# Edits to a minibinder against a Bacillota phage tail protein

The binder covered a surface of the phage tail protein where a long loop, rich in hydrophobic and acidic residues, lay beside exposed β-strands. It was an 87-residue minibinder, with two helices and two strands. All structures were modelled, and every effect on binding is a prediction rather than a measurement.

Target: MNGIIKGNKHSYRDFNITIAKRDIGIPKKNKITEKIPFSNITYDFSTLYGEQTYNERALSYTFNIIGKSKSDMNIKKANVLAWLMDGGKEEFYDDTIPGVYFLAEVVEASWKENLHDGQLTVKLEAYPFKISSYYEGDISWDELIFELDVLQETKFDINGYKNINLYNNGVNRIIPQIICDSVMEITINNSTYKLNIGENKDNRIYLNKGPNSIMVNGNGNIEFRFRKELL

Starting binder: SERKRILREFKKEVEALLKELKEVAAKNGFEPQSIILLLQPDGEVSYQPANGEPSEEQRRAFEEFIKSFAERMKKVLRKYKRKLDAL

This is the structural model for those sequences.
Amino acid sequence: MNGIIKGNKHSYRDFNITIAKRDIGIPKKNKITEKIPFSNITYDFSTLYGEQTYNERALSYTFNIIGKSKSDMNIKKANVLAWLMDGGKEEFYDDTIPGVYFLAEVVEASWKENLHDGQLTVKLEAYPFKISSYYEGDISWDELIFELDVLQETKFDINGYKNINLYNNGVNRIIPQIICDSVMEITINNSTYKLNIGENKDNRIYLNKGPNSIMVNGNGNIEFRFRKELL
Amino acid sequence: SERKRILREFKKEVEALLKELKEVAAKNGFEPQSIILLLQPDGEVSYQPANGEPSEEQRRAFEEFIKSFAERMKKVLRKYKRKLDAL
């Protein structure tokens, strides 16, 4: 199938439209620089307050809309527009890009009409990174992509303390959701944090790209839920 | 599909090796800290003493096993990557 999915509806399956053109942008880095007067030297402050950030990703899709009559075409057009223009940023899937989604919103649409058909072009603004459709440690073996996936345990049984490693095979740091069945402490990135029973999500607790060493103190079960992010 | 069949075979071989790792670790007084399989090129296994310090004999036995385990897992990963690439 060659289409897109938004809000649990598929462009071909649910609207019988096809993609004439697909443009998936690559996000640009936010470069923060300062030129030194009377010098060829430029300072780069892009990571002064943390890691490099990126501008929103631009997406564009042109759909063919064909009707049995001009009236039927206009009804299809109206239904497709109502579907695509609804809501804000949400999960947006492309059948040609499996295993990930964009967090995207349609921000502009244009129409070009012929006799009994037309082309609807939509432009989307998306979160810069593609987001894995699966939580790490939870991917189905039947759906492994050898080039992209990492097999790792993300659920641990703690008896006093345990040193663990989690691997972030994406390009962006991730704030994991941490689920505990007892009060625990973790030490990561040279800081120690208390975790409460249940779900914990704290933007100070993040996984850098690559291996992350974590010390866990407590007694019980702990789960780290995170999705890798890709360019 | 053939891809799904190959991946189920891959799963069986990986799970058998991981089971053996956990059994040998426990027998020698260790527990795995983390098992991370980068499907290209290599994975990592880290481990720590489970309950107090293992004997020198247990430590040597486990370290020797880990070297063999690493090579065996690498062969499994290469085998199944080749099978999937041939589809």
């Amino acid at each position: 199938m060659n289409g897109i999915i938004k809000g649990n509806k598929h462009s071909y399956r649910d609207f019988n439209i096809t993609i004439a053109k697909r443009d998936i942008g690559i996000p640009k880095k936010n470069k923060i620089t300062e030129k030194i007067p009377f010098s060829n030297i430029t300072y780069d402050f892009s990571t002064l307050y943390g890691e490099q950030t990126y501008n929103e990703r631009a997406l564009s899709y042109t759909f063919n809309i064909i009707g049995k009559s001009k009236s039927d075409m206009n009804i299809k057009k109206a239904n497709v527009l109502a579907w695509l223009m609804d809501g804000g940023k949400e999960e947006f899937y492309d059948d040609t890009i499996p295993g990930v989604y964009f967090l995207a919103e349609v921000v502009e649409a244009s129409w070009k009409e012929n006799l009994h058909d037309g082309q609807l072009t939509v432009k989307l603004e998306a979160y810069p990174f593609k987001i894995s459709s699966y939580y790490e440690g939870d991917i189905s073996w039947d759906e492994l992509i050898f080039e992209l996936d990492v097999l790792q345990e993300t659920k641990f049984d703690i008896n006093g303390y345990k040193n663990i490693n989690l691997y972030n095979n994406g390009v962006n740091r991730i704030i994991p959701q941490i689920i505990c069945d007892s009060v625990m402490e973790i030490t990561i990135n040279n800081s120690t944090y208390k975790l409460n029973i249940g779900e914990n999500k704290d933007n100070r607790i993040y996984l850098n790209k690559g291996p992350n060493s974590i010390m866990v103190n407590g007694n019980g079960n702990i789960e780290f839920r995170f999705r890798k992010e890709l360019l | 599909s053939e891809r799904k069949r190959i991946l189920r075979e891959f799963k069986k071989e990986v799970e058998a090796l991981l089971k053996e790792l956990k059994e040998v670790a426990a027998k020698n007084g260790f527990e795995p800290q983390s098992i991370i399989l980068l499907l290209q090129p290599d994975g990592e296994v880290s481990y720590q003493p489970a309950n107090g310090e293992p004997s020198e004999e247990q430590r040597r036995a486990f370290e020797e096993f880990i070297k063999s385990f690493a090579e065996r897992m690498k062969k499994v990963l290469r085998k199944y990557k080749r099978k999937l690439d041939a589809l």

Initially, the binder's helices met target W141, L144 and F146, while its strands lay along D149–L151 and K162–Y167. Each step edited the running best. Below, target residues are those numbered above 140.

## Step 1: I36W/D85K

In the first strand, I36 rested on N165 and Y167; in the second helix, D85 sat near the like-charged E147. The I36W/D85K variant did essentially nothing to predicted binding and was set aside. W36 touched Q152 and Y167, and K85 found no stable partner. Removing the apparent repulsion brought no net benefit in this pair.

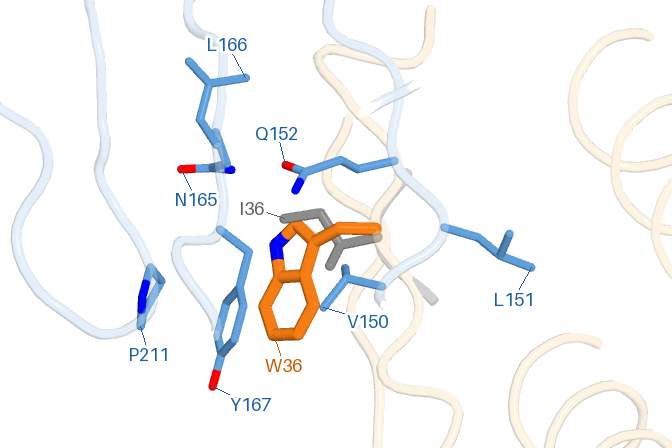
I36W near target V150–Q152 and N165–Y167, with the old side chain gray, the new one orange and target residues blue. The close-ups each come from a single predicted structure, whose polar contacts are dashed; the text counts only contacts that most of the models share.

## Step 2: E31V/I35D

These first-strand residues made only marginal contact, E31 with K162 and I35 with L151–E153. Per the model, E31V/I35D probably lowered affinity, and it was dropped. No reliable pose emerged. An aspartate near E153 might have been repelled, but this remained conjecture.

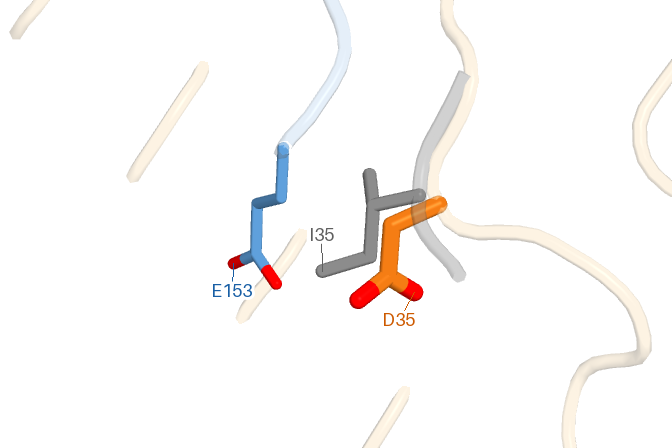
I35D beside target E153.

## Step 3: L39P/Q48L

L39, in the loop between the strands, lay against L144, F146, D149 and L151. Q48, in the second strand, touched K162 and hydrogen-bonded to the N163 backbone. L39P/Q48L shifted predicted binding strongly in the favorable direction and became the running best.

P39 met E147 and L148, and L48 met K162 and N163. Binder E31 formed a salt bridge with K162, and Q33 reached F156 and the N165 backbone. The first strand appeared to have slid by one residue: L38 occupied the former site of L39, and I36 replaced L37 in backbone pairing with L151. Proline, which restricts the backbone and cannot donate a hydrogen bond, may have favored this register, although neither edit was tested alone.

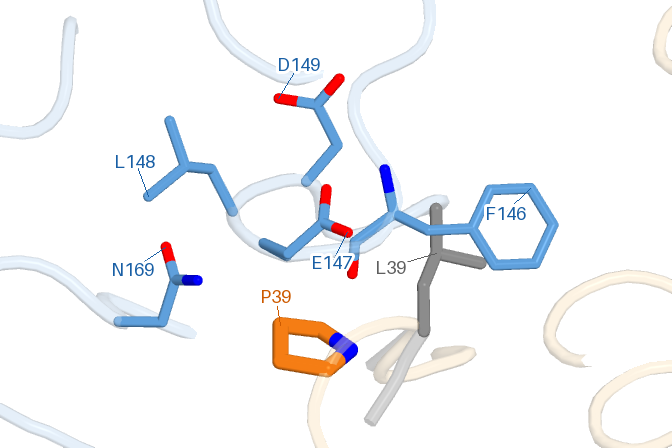
L39P near target F146–D149 and N169, with the old binder laid onto the new pose.

## Step 4: K81R/L84V

Both second-helix residues leaned on F146. K81R/L84V amounted to a predicted downgrade and was discarded. R81 and V84 still reached F146, but binder S46 lost its hydrogen bond to N165 and I36 its side-chain contact with L151. The shorter valine may have covered the ring less well, though the distant losses had no clear explanation.

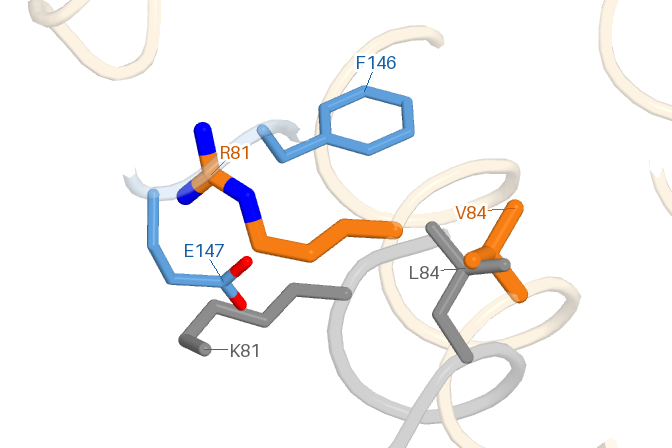
K81R and L84V near target F146 and E147.

## Step 5: F10S/L38A

F10, in the first helix, touched W141, L144, F146 and L151. L38 shared the last three and also contacted D149, pairing with its backbone. The F10S/L38A variant sharply reduced predicted binding and was not kept. S10 made no lasting contact, A38 only grazed V150, and the pose moved. Shrinking both side chains probably left the hydrophobic patch poorly covered.

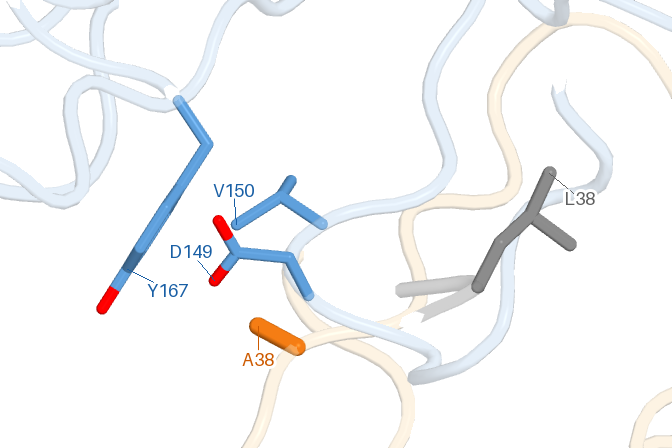
L38A near target D149, V150 and Y167, with the old binder laid onto the new pose.

## Step 6: K11R/P39R

K11, in the first helix, rested on W141, and P39 on E147 and L148. Per the model, K11R/P39R probably did not alter affinity, and the running best stood. R11 retained W141, while R39 touched E147 and formed a backbone hydrogen bond with F146. Binder K81 gained a salt bridge to E147 as Y80 left F146. Proline thus seemed replaceable by a polar residue suited to this acidic loop.

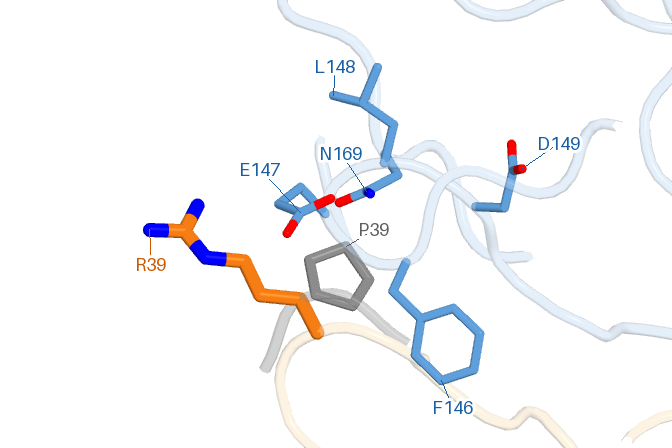
P39R near target F146–D149 and N169.

## Step 7: L48Q/R78K

L48 lay against K162 and N163; R78, in the second helix, had no consistent target contact. Placed in the running best, L48Q/R78K shifted predicted binding unfavorably and was dropped. Q48 touched K162 and hydrogen-bonded to the Y161 backbone, while K78 stayed clear of the target. The pose changed and Q33 lost F156 and N165, which may have accounted for the decline.

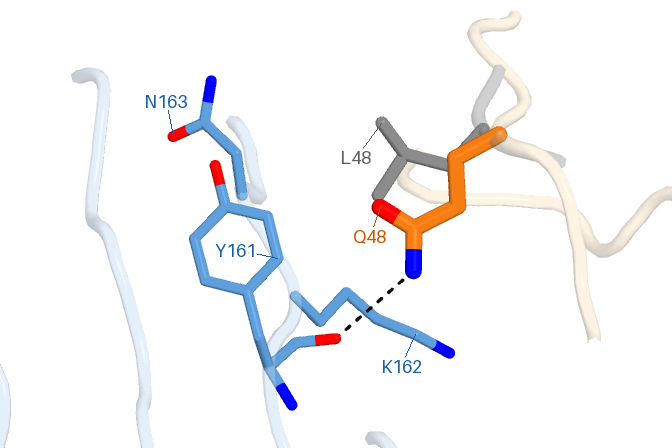
L48Q near target Y161, K162 and N163.

## Step 8: I36M/L48A

I36 paired with the L151 backbone and packed against that residue, while L48 covered K162 and N163. I36M/L48A represented a large predicted downgrade and was discarded. In an altered pose, M36 faced V150, Q152 and Y167, A48 lost contact, and Q33 again left F156 and N165. Losing the β-branched isoleucine may have loosened the strand, and alanine was probably too short to reach the target.

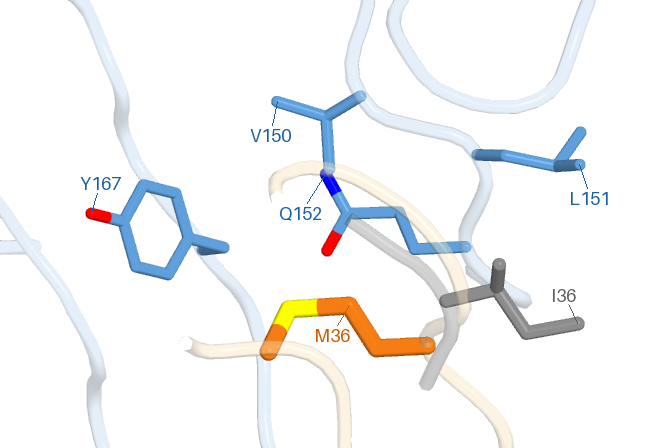
I36M near target V150–Q152 and Y167, with the old binder laid onto the new pose.

## Step 9: L38M/P41L

L38 occupied the patch formed by L144, F146, D149 and L151. P41, in the second strand, had no regular partner on the target. The L38M/P41L variant improved predicted binding and became the running best. M38 was modelled against V150 and Y167, L41 made no persistent contact, and K81 bridged to E147. These contacts did not readily explain the gain, although replacing proline may have let the second strand form more regularly.

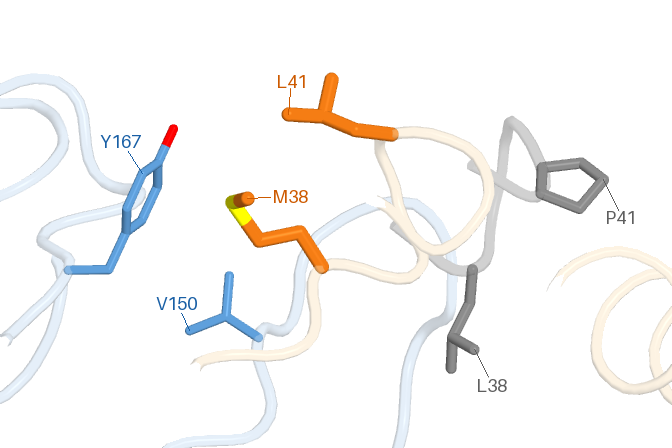
L38M/P41L with target V150 and Y167, the old binder laid onto the new pose.

## Step 10: Q40E/L48Q

Q40, in the loop, touched E147 and hydrogen-bonded to N169 and the F146 backbone. L48 now lay on N163–N165 and S213. Per the model, Q40E/L48Q probably boosted affinity, and both edits were carried forward.

E40 had no sustained contact, whereas Q48 touched K162 and N163 and hydrogen-bonded to the N163 backbone. Binder I35 gained L166 and Y167, and the new running best had M38 and L41 against F146. Glutamate may have been repelled by the acidic loop, letting the strand reseat. Since L48Q also featured in the decline at step 7, its effect seemed to depend on context.

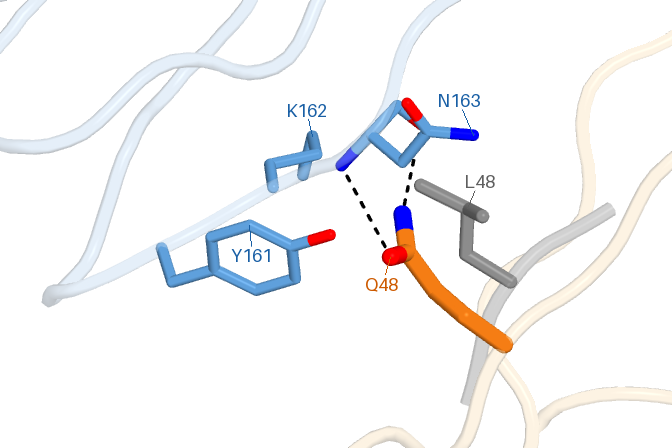
L48Q near target Y161, K162 and N163, with the old binder laid onto the new pose.

## Step 11: S34P/A70K

S34, in the first strand, only brushed L151 and Q152; A70, in the second helix, lay outside the interface. S34P/A70K left predicted binding about where it was and was not adopted. P34 remained marginal and K70 found no partner, so both sites appeared tolerant.

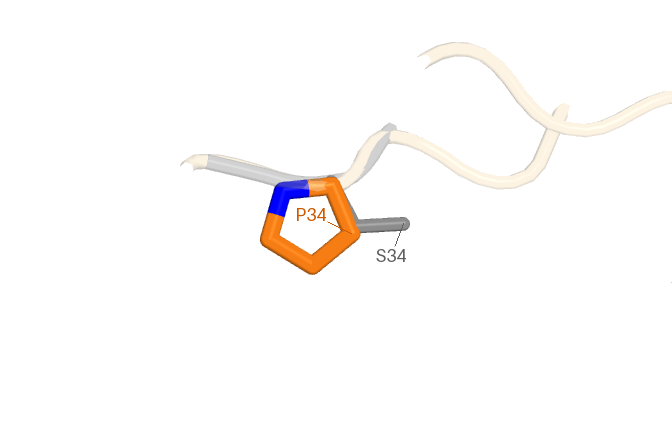
S34P, with no target residue close enough to draw.

## Step 12: I66L/A70K

Neither second-helix residue had a stable target contact. I66L/A70K amounted to a large predicted downgrade and was dropped. Neither replacement engaged the target, yet the pose moved, with Q33 exchanging N165 for E153. Because A70K had been tolerated in step 11, I66L was the likelier cause, perhaps through the binder's internal packing.

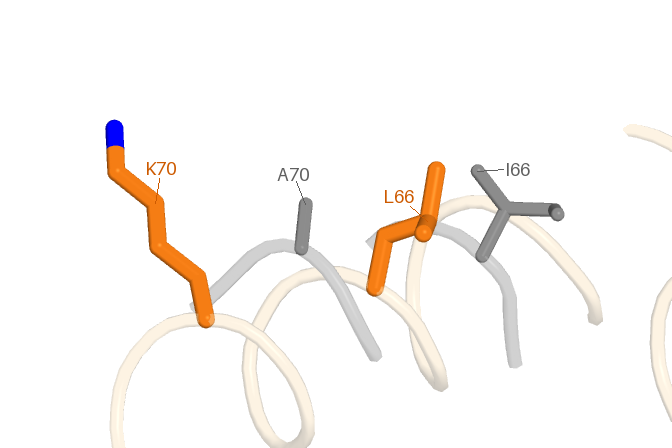
I66L and A70K, with no target residue close enough to draw.

## Step 13: R3P/L77W

R3, in the first helix, hydrogen-bonded to the L144 backbone; L77, in the second, skimmed F146. The R3P/L77W variant greatly reduced predicted binding and was discarded. W77 reached F146 and L151, but P3 lost the hydrogen bond, I35 left L166 and Y167, and P39 left L148. The bulky indole may have crowded an already filled patch, and proline could not replace the arginine's hydrogen bond.

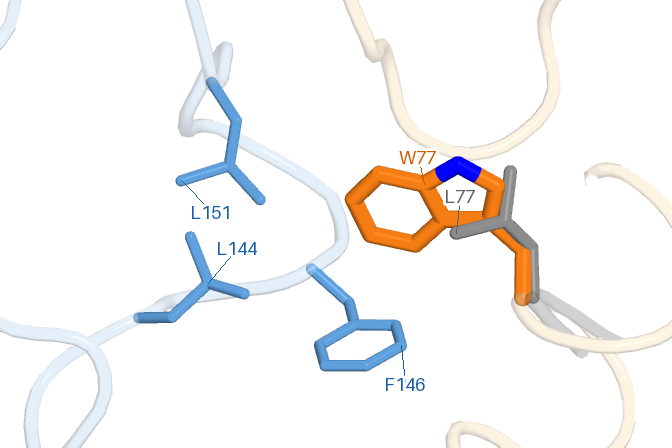
L77W near target L144, F146 and L151.

## Step 14: F10Y/L41Y

F10 contacted W141, L144 and F146, and L41 also touched F146. Per the model, F10Y/L41Y probably lowered affinity, and it was not kept. Y10 lost L144, Y41 disengaged, and the pose shifted, breaking the hydrogen bonds of R3 to L144 and Q33 to N165. The tyrosine hydroxyls may have been poorly suited to this nonpolar site.

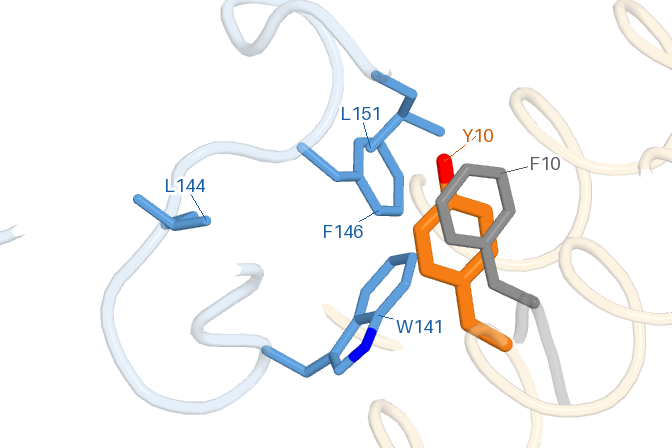
F10Y near target W141, L144, F146 and L151.

## Step 15: K11A/P39L

K11 lay on W141, and P39 on E147 and L148. In the running best, K11A/P39L shifted predicted binding very unfavorably, and it was dropped. A11 still touched W141, but L39 returned to L144, F146 and L151, while Q33 lost F156 and N165. Unlike the arginine of step 6, leucine probably competed with residue 38 for the hydrophobic patch and pulled the strand toward its starting register. The smaller A11 may also have contributed.

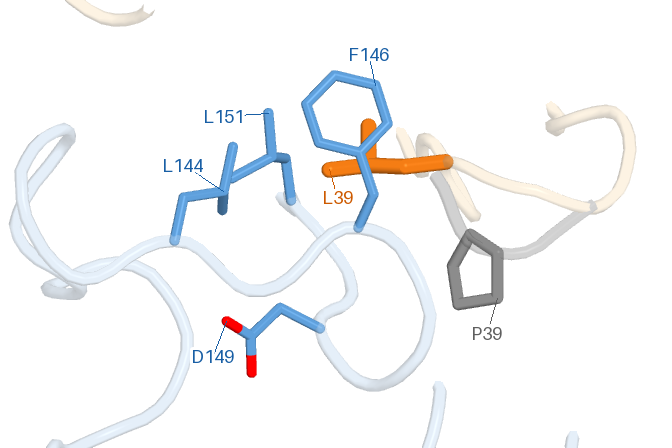
P39L near target L144, F146, D149 and L151, with the old binder laid onto the new pose.

## Step 16: R8L/L84I

R8, in the first helix, scarcely reached D142, and L84 rested on F146. R8L/L84I counted as neutral for predicted binding, so the running best was unchanged. L8 had no firm contact and I84 retained F146, suggesting that an aliphatic side chain of leucine's size sufficed there.

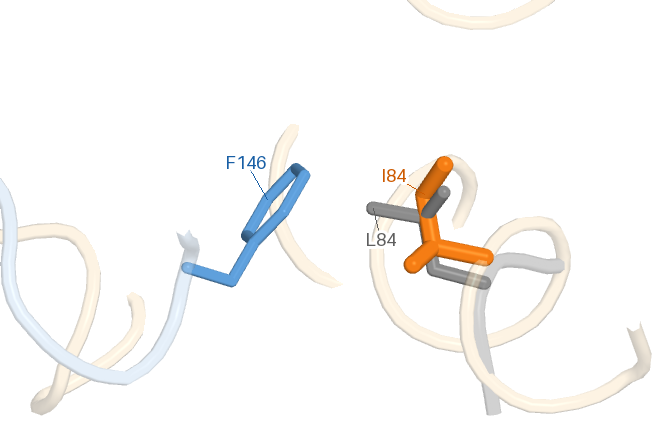
L84I beside target F146.

## Step 17: E15D/M38K

E15, in the first helix, grazed W141. M38 filled the L144, F146 and L151 patch and paired with the D149 backbone. The E15D/M38K variant sharply reduced predicted binding and was discarded. D15 lost contact, K38 turned toward V150 and Y167, and Q33 left N165 as the pose moved. M38 had faced the same way in step 9 without a penalty, so the likelier problem was lysine's charge among hydrophobic residues.

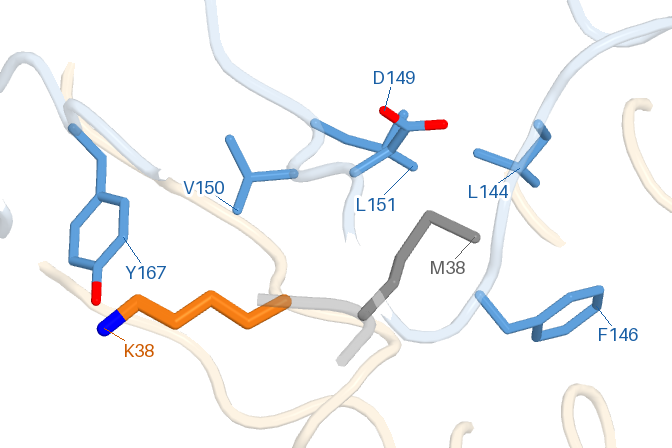
M38K near target L144, F146, D149–L151 and Y167.

## Step 18: E31L/S34T

E31 formed a salt bridge with K162, and S34 lightly touched L151 and Q152. Per the model, E31L/S34T probably did not alter affinity, and it was not adopted. L31 only brushed K162, and T34 remained peripheral. The salt bridge therefore appeared dispensable.

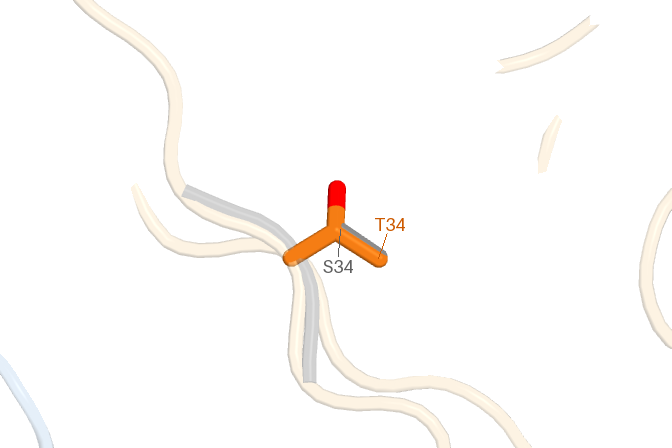
S34T, with no target residue close enough to draw.

## The final design

The overall best came from step 10 and carried L38M/L39P/Q40E/P41L, with Q48 restored. It was predicted to bind far better than the starting design, through a confidently modelled interface.

Final binder: SERKRILREFKKEVEALLKELKEVAAKNGFEPQSIILMPELDGEVSYQPANGEPSEEQRRAFEEFIKSFAERMKKVLRKYKRKLDAL

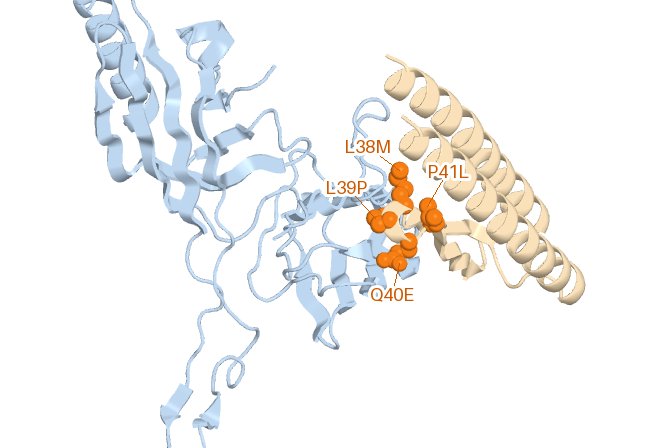
The final complex, with the target pale blue, the binder pale orange and side chains that differ from the start as orange spheres.

## What the target wants from a binder

The predictions favored nonpolar coverage of target W141, L144, F146 and L151, centered on phenylalanine at binder position 10 and methionine or leucine at 38. Leucine at 41 and leucine or isoleucine at 84 flanked F146, while K11 and V14 covered W141.

They also favored a first strand in which I36 and residue 38 paired with the backbones of L151 and D149, and hydrophobic I35 and L37 faced Y167. Proline, or arginine, at 39 was compatible with this arrangement. Polar side chains at R3, Q33, S46 and Q48 supplied hydrogen bonds to L144, N165 and N163, and loss of the Q33–N165 bond recurred among variants predicted to be weaker.

Because edits came in pairs, individual liabilities were inferred. The predictions argued against small or charged residues at 38, hydroxyl-bearing residues at 10, leucine at 39, aspartate at 35, proline at 3, added bulk at 77 and disturbing I66. Changing the peripheral charges at 31 and 85 made little predicted difference.